# Shaping a minibinder against a CbbY family protein

The starting design is a 64-residue minibinder with three helices. It sits against a loop and a neighbouring helix of its target, a CbbY family protein from Alphaproteobacteria.

Target sequence: MSYKAVLFGSIGTLAETSDLQRDAFNEAFKISGLDWFWDEDIYRKLLSKSGGTTRINDYAKDTSIEIDGKKIRNLKTKIFNEYLNKHKVEPRDGVKEIIQFCKKNKIKIGLASSTTSNNINSIFNSLRGRIEKKDFDFIGNNEFILREKPYPDIYNYALKYLNINSEECVAIEDTEESLNSALSADIKCIAFPGKYHTQYEFDGNYLKVNKLSKKIFNK

Starting design: NFDFNEKDRIDFRELKRLYQKFKKTGDTKEVEKLVKELSKTTTNEHLLYLLDMVKRDIAAFKKQ

Folding the sequences together gives this model.
Amino acid sequence: MSYKAVLFGSIGTLAETSDLQRDAFNEAFKISGLDWFWDEDIYRKLLSKSGGTTRINDYAKDTSIEIDGKKIRNLKTKIFNEYLNKHKVEPRDGVKEIIQFCKKNKIKIGLASSTTSNNINSIFNSLRGRIEKKDFDFIGNNEFILREKPYPDIYNYALKYLNINSEECVAIEDTEESLNSALSADIKCIAFPGKYHTQYEFDGNYLKVNKLSKKIFNK
Amino acid sequence: NFDFNEKDRIDFRELKRLYQKFKKTGDTKEVEKLVKELSKTTTNEHLLYLLDMVKRDIAAFKKQ
Repeated sequence: MSYKAVLFGSIGTLAETSDLQRDAFNEAFKISGLDWFWDEDIYRKLLSKSGGTTRINDYAKDTSIEIDGKKIRNLKTKIFNEYLNKHKVEPRDGVKEIIQFCKKNKIKIGLASSTTSNNINSIFNSLRGRIEKKDFDFIGNNEFILREKPYPDIYNYALKYLNINSEECVAIEDTEESLNSALSADIKCIAFPGKYHTQYEFDGNYLKVNKLSKKIFNK
Repeated sequence: NFDFNEKDRIDFRELKRLYQKFKKTGDTKEVEKLVKELSKTTTNEHLLYLLDMVKRDIAAFKKQ
């Protein structure tokens, strides 16, 4: 049986933005008057332990400084989107090849992301001339779902929108939490960890790749 | 088309707020009222899909 669709689970599966995200955190700290700097080693360790606002709050506990973690995270997100609007980013290894393969073979292409429309617009602006919105048959955002990943909601919506069965799809995800979202929708999922997650062992029996190829469509 | 106009975005945000409150507290009254009202007034196909999902979730919750 041949697959009828590929679903990219996040903007992080299309482009490597981890260094820009780390830079945005460090700029947010500077603007907030904090004497913090997350180098690659610190950032890698923090990504392994917790997400988003929790990561900032946990780091603050280790420094004995009281902060508003949500305010800093919101500032970081604003700065990150500004960076994406000003800078071109490269597609991750094999992403353009998969998109070209899917177009040639009439395989539908989706972005099953639950991020904001602004973040989606910023990443496509940053990818301009390389990957375009018009390359996608479906682009999700946080206005399509009531429950975030790891719930299957965005994937179930994508399947309905594309009018396909879950066994006819392959998903690509860059975190274990998001990968579990696809599995909960009964969609085969390829683990495609980013720069700072490549040392992570995903819990479970996943096909894990550092570069995408048409082999993701092998049974 | 599944795209939201400005009214659809306002309705979606209220639905999400009340749905999350229902999941946190178990109180179905506010979210049921909004689902009933929006089901009669909206023509947006995606919002109708979400309303149907909420109806099913409430029904499943009540059967516990």

The binder's first helix follows the target loop. Arg9 and Lys16 form salt bridges with target Glu143 and Glu148 respectively, while Phe12, Lys16 and Tyr19 gather around target Leu146, joined by Leu50 from the third helix. His46 hydrogen-bonds to the loop's backbone, and Phe2 and Tyr49 rest on the target helix around Tyr157. Throughout, residues numbered above 100 are the target's, and all mutations are in the binder.

Every structure here is computed, and every effect comes from comparing predicted interfaces rather than from measurement. Each variant is built on the best design so far, called the working design, and judged against it.

## The first helix and the target loop

Problem: What does Y19F, in the first helix, do to the starting design?

Solution: The variant ranks about the same and is not kept. Phe19 lies against target Leu146 and Arg147 just as Tyr19 does, which suggests that the ring makes these contacts and the hydroxyl adds little.

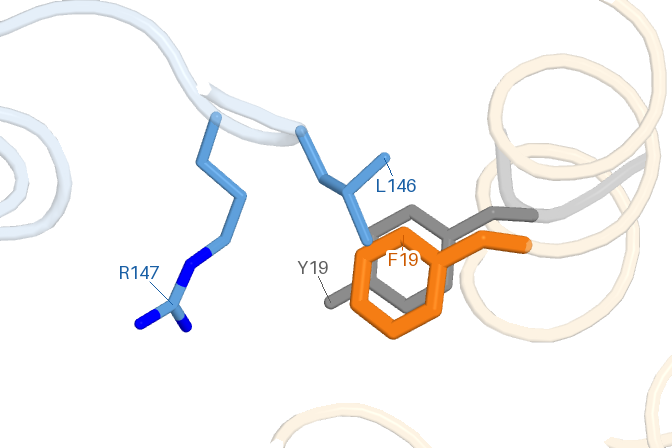
Y19F beside target Leu146 and Arg147, with the old side chain in gray, the new one in orange and the target's residues in blue. Throughout, dashed lines are the polar contacts of just the one model drawn; some don't hold up in repeat predictions, and the text doesn't count them.

Problem: How does F12R, earlier in the same helix, fare?

Solution: It ranks worse, so Phe12 stays. The phenylalanine covers target Glu143, Ile145 and Leu146, whereas arginine reaches only Glu143, leaning on it and hydrogen-bonding to its backbone. Despite the opposite charges, no salt bridge appears. A charged side chain seems a poor exchange for a nonpolar one here.

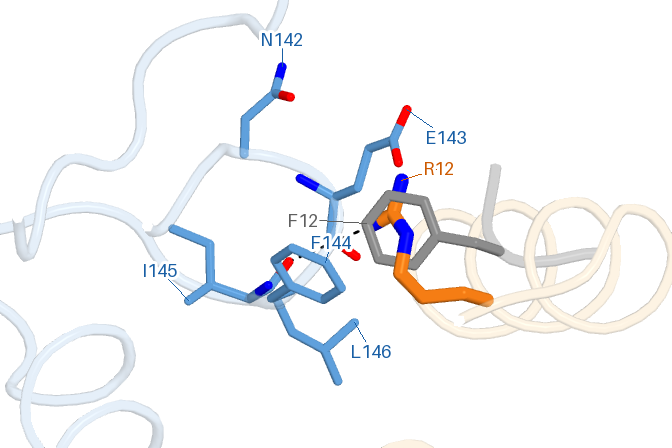
F12R and the target loop from Asn142 to Leu146.

Problem: What happens with Y19F/Q20N, at adjacent positions in the first helix?

Solution: The prediction is essentially unchanged, and neither mutation is carried forward. Phe19 again preserves the contacts with target Leu146 and Arg147. Gln20 only grazes Leu146, as does the shorter Asn20, so the interface has little to register.

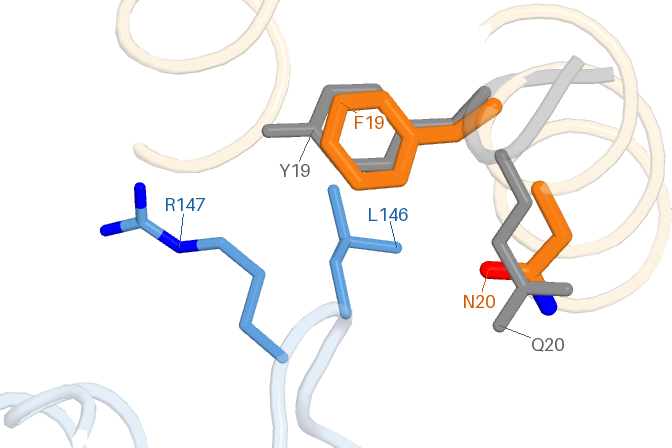
Y19F/Q20N with target Leu146 and Arg147.

Problem: R9M/H46Y alters the first and third helices together. Where does it rank?

Solution: It comes out about level, and the working design stands. Met9 gives up the salt bridge to target Glu143 and instead packs against Glu143 and Phe144. Tyr46 retains histidine's packing on Phe144 and Tyr157 and its hydrogen bond to the Phe144 backbone, but loses the one to Glu143.

Elsewhere, binder Phe4 and Phe12 pick up target Phe144, Phe12 leaves Ile145, and Tyr49 hydrogen-bonds to Asn156. Gains and losses may cancel, though the two mutations cannot be judged separately.

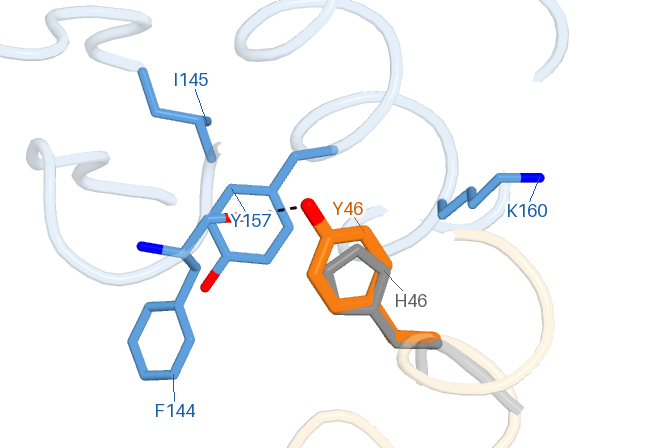
H46Y among target Phe144, Ile145, Tyr157 and Lys160, with the old binder laid onto the new pose.

## The binder's loops and their surroundings

Problem: Does F4L, in the binder's N-terminal loop, change the ranking?

Solution: Not appreciably, and it is set aside. Phe4 only brushes target Glu143, and Leu4 has no lasting contact. Nearby, binder Phe2 loses its packing on target Tyr161, with no evident cost.

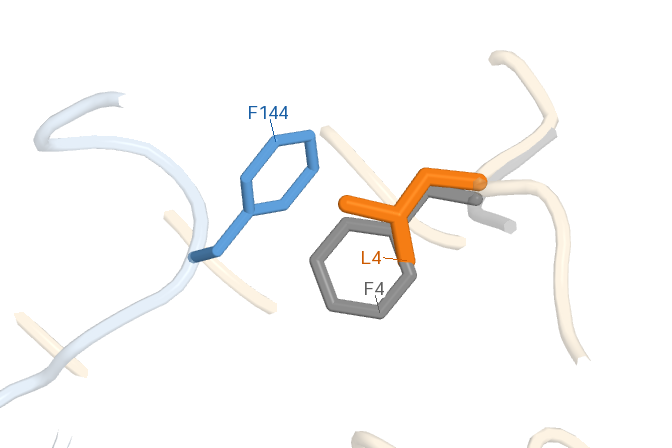
F4L near target Phe144, with the old binder superimposed on the new pose.

Problem: F4V/F12L puts smaller aliphatic residues in that loop and the first helix. What follows?

Solution: The variant roughly ties with the working design and is not adopted. Val4 makes no steady contact. Leu12 gives up phenylalanine's packing and merely skims target Glu143, while binder Leu15 gains contact with Leu146. That contact may compensate, and in this pairing at least, position 12 tolerates a nonpolar residue without a ring.

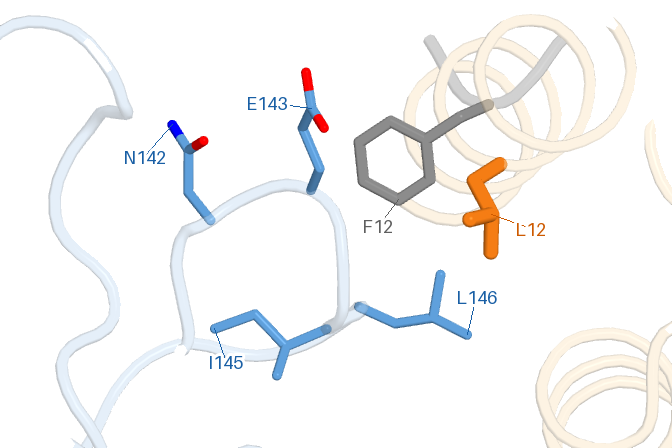
F12L with target Asn142, Glu143, Ile145 and Leu146.

Problem: What is the effect of D3E/T42I, in two different binder loops?

Solution: This variant ranks better and becomes the working design. Neither position touches the target steadily, before or after, although binder Phe12 gains packing on target Phe144. The longer acid or the more hydrophobic isoleucine might adjust how the binder sits, but the contacts do not establish a cause or single out either mutation.

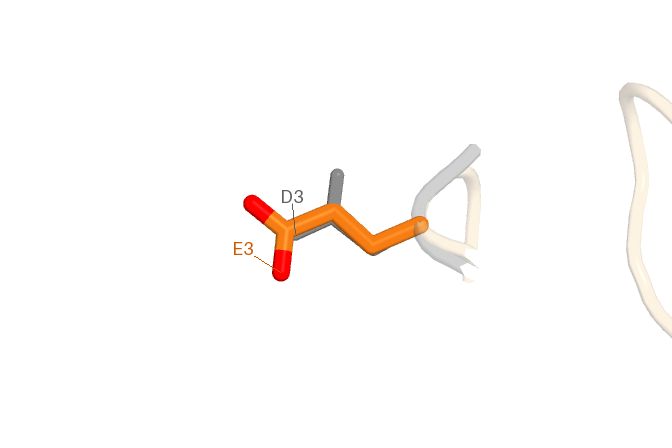
D3E, with the old binder laid onto the new pose and no target residue close enough to draw.

## Along the target loop from Asn142 to Glu148

Problem: With Glu3 and Ile42 in place, how does Q20K in the first helix compare?

Solution: It scores about even, so Gln20 remains. Lysine replaces a glancing contact with target Leu146 by a salt bridge to Glu148. Charge pairs at the edge of an interface compete with water, which may be why this one brings no predicted benefit.

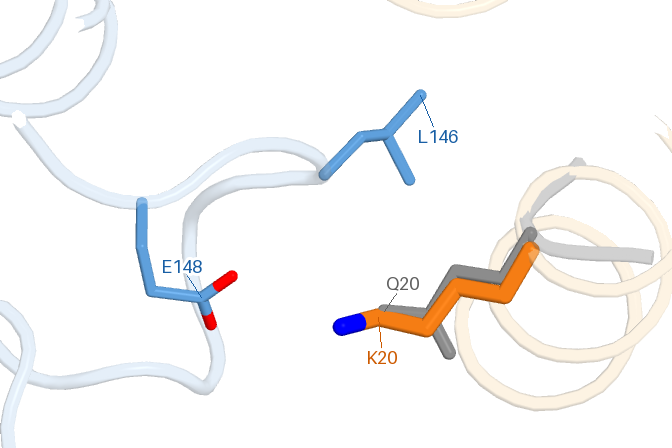
Q20K beside target Leu146 and Glu148.

Problem: What does the prediction make of F12E in the first helix?

Solution: It scores far below the working design and is dropped. Phe12 spans target Glu143, Phe144, Ile145 and Leu146. Glu12 touches only Glu143, bringing two negative charges together.

The pose also shifts. Binder Phe2 leaves target Tyr157 and Lys160 for Phe138 and Ile139, Phe4 settles against Glu143, and Arg13 loses its salt bridge to Glu143. Repulsion added to lost nonpolar packing probably explains the size of the setback.

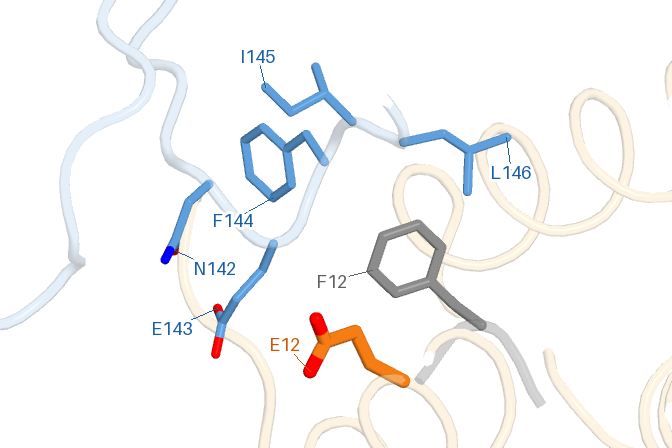
F12E against the target stretch from Asn142 to Leu146.

Problem: K16L/M53A changes the first and third helices. How does it turn out?

Solution: It comes out far behind in the prediction, and both mutations are discarded. Leu16 still touches target Leu146 but cannot make lysine's hydrogen bonds to the backbone of Asn142 and Ile145. Ala53 falls short of Leu146, which Met53 reaches. Binder Phe12 also loses Leu146, while His46 gains packing on Phe144. The missing hydrogen bonds, the thinner cover on Leu146, or both could be responsible.

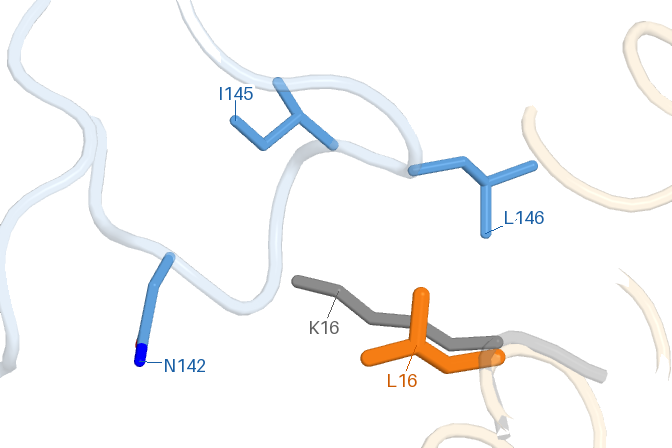
K16L with target Asn142, Ile145 and Leu146.

## The target helix and the area around Leu146

Problem: Where does F2M/M53F, in the N-terminal loop and third helix, place?

Solution: It comes out ahead, and both mutations join the working design. Met2 keeps phenylalanine's contacts with target Tyr157, Lys160 and Tyr161. Phe53 meets Leu146, as methionine does, and extends to Arg147, while binder Phe12 loses touch with Leu146. The broad ring at position 53 is a plausible contributor, but neither mutation is tested alone.

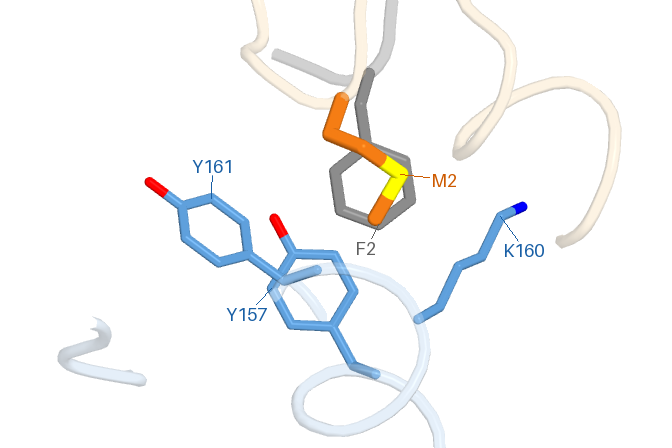
F2M beside target Tyr157, Lys160 and Tyr161.

Problem: Does L34I, in the second helix, make a difference?

Solution: The ranking hardly moves, and Leu34 is retained. Neither isomer has a steady contact with the target. Binder Phe4 gains packing on target Phe144, without a noticeable effect.

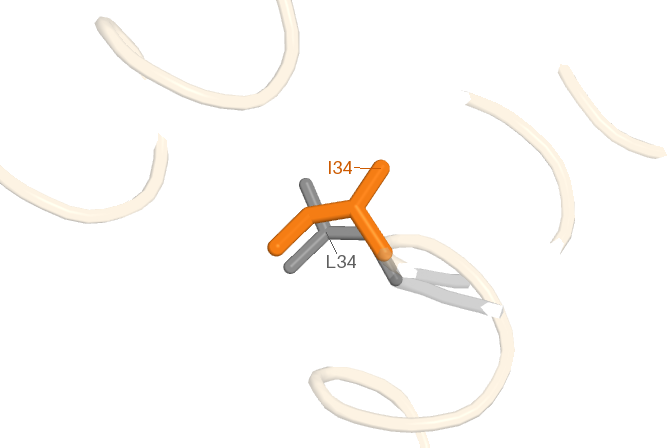
L34I, with no target residue near enough to show.

## Positions along the first helix

Problem: How does Q20K fare now that the working design includes Met2 and Phe53?

Solution: This time it ranks worse, and Gln20 stays. Lysine again trades a faint touch on target Leu146 for a salt bridge to Glu148, so these contacts do not explain the difference. The same mutation can have different predicted effects in different backgrounds.

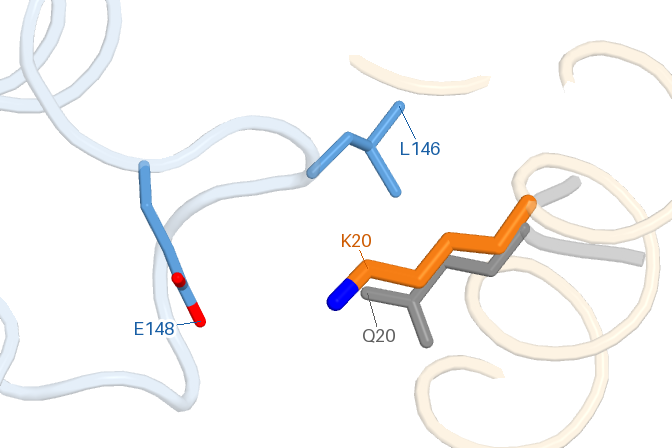
Q20K with target Leu146 and Glu148.

Problem: What comes of D8E, which lengthens an acidic side chain in the first helix?

Solution: The variant scores above the working design and replaces it. Neither Asp8 nor Glu8 holds a target contact, but binder Met2 gains a backbone hydrogen bond to target Tyr157. Glutamate generally suits helices better than aspartate does, so it may steady this helix and help position the N-terminal loop.

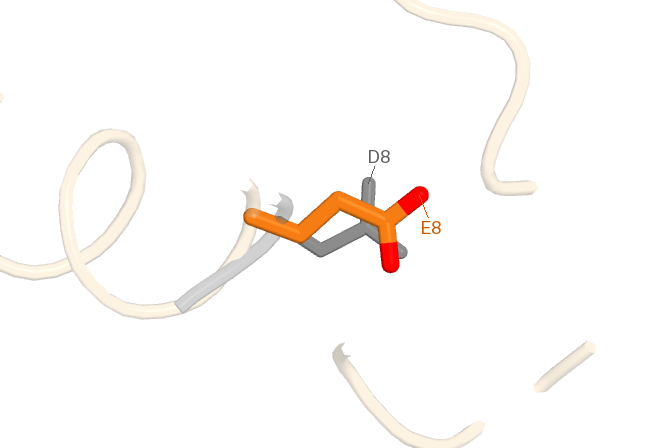
D8E, with no target residue within drawing distance.

Problem: F12Y adds a hydroxyl to a ring in the first helix. What is the result?

Solution: It ranks worse, and Phe12 is kept. Phenylalanine packs against target Glu143, Phe144 and Ile145. Tyrosine instead rests on Glu143 and Leu146 and hydrogen-bonds to the backbone of Asn142 and Ile145.

Other binder residues adjust. Met2 gains target Phe144, Phe4 gains Glu143, and His46 bonds to the Glu143 backbone. However, Met2 loses its hydrogen bond to Tyr157 and its packing on Lys160, and Glu3 loses a hydrogen bond to Tyr161. Accommodating the hydroxyl may come at the expense of contacts on the target helix.

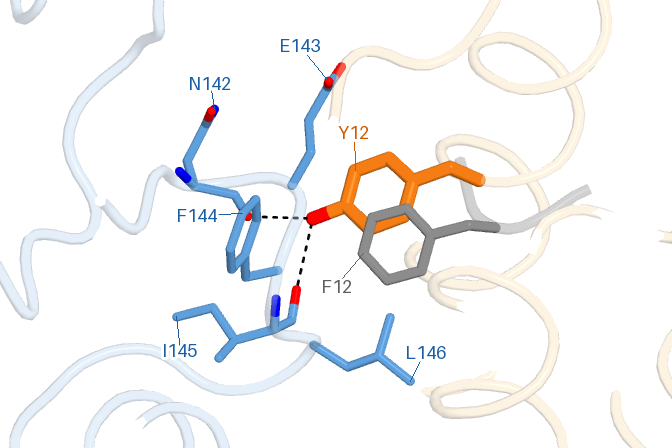
F12Y alongside target Asn142, Glu143, Phe144, Ile145 and Leu146.

## The whole interface

The best design overall carries F2M/D3E/D8E/T42I/M53F. It ranks far better than the starting design, and its interface is predicted with confidence.

Final design: NMEFNEKERIDFRELKRLYQKFKKTGDTKEVEKLVKELSKTITNEHLLYLLDFVKRDIAAFKKQ

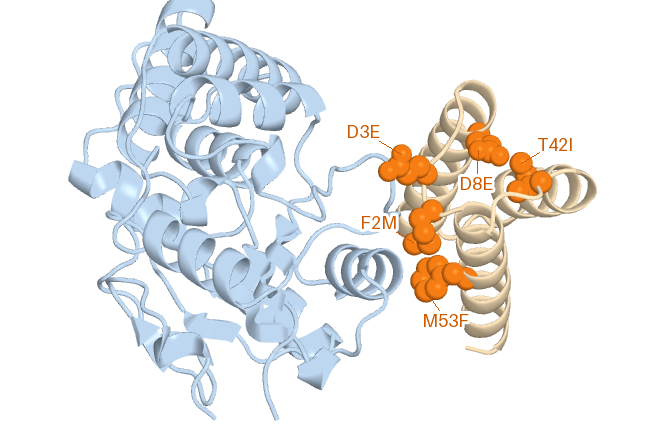
The final complex, with the target in pale blue, the binder in pale orange and the side chains that differ from the start as orange spheres.

The predictions favor a binder that surrounds target Leu146 with hydrophobic surface, here from Leu15, Tyr19, Leu50 and Phe53, with phenylalanine serving about as well at position 19. They also favor side chains that hydrogen-bond to the target loop's backbone, as Lys16 and His46 do. Position 12 does best when nonpolar: phenylalanine fits, and leucine is tolerated alongside F4V.

On the target helix, the favored design packs Met2 against Tyr157, Lys160 and Tyr161, with Glu3 hydrogen-bonding to Tyr161 and Phe4 covering nearby Phe144. Binder Arg13, Lys16 and Glu45 pair with target Glu143, Glu148 and Lys160 respectively. Residues outside the contact surface also count, as Glu8 shows.

The predictions argue against charged or hydroxyl-bearing residues at position 12, above all an acid beside target Glu143, and against removing Lys16 together with the bulk at position 53. They give no reward for an extra salt bridge from position 20.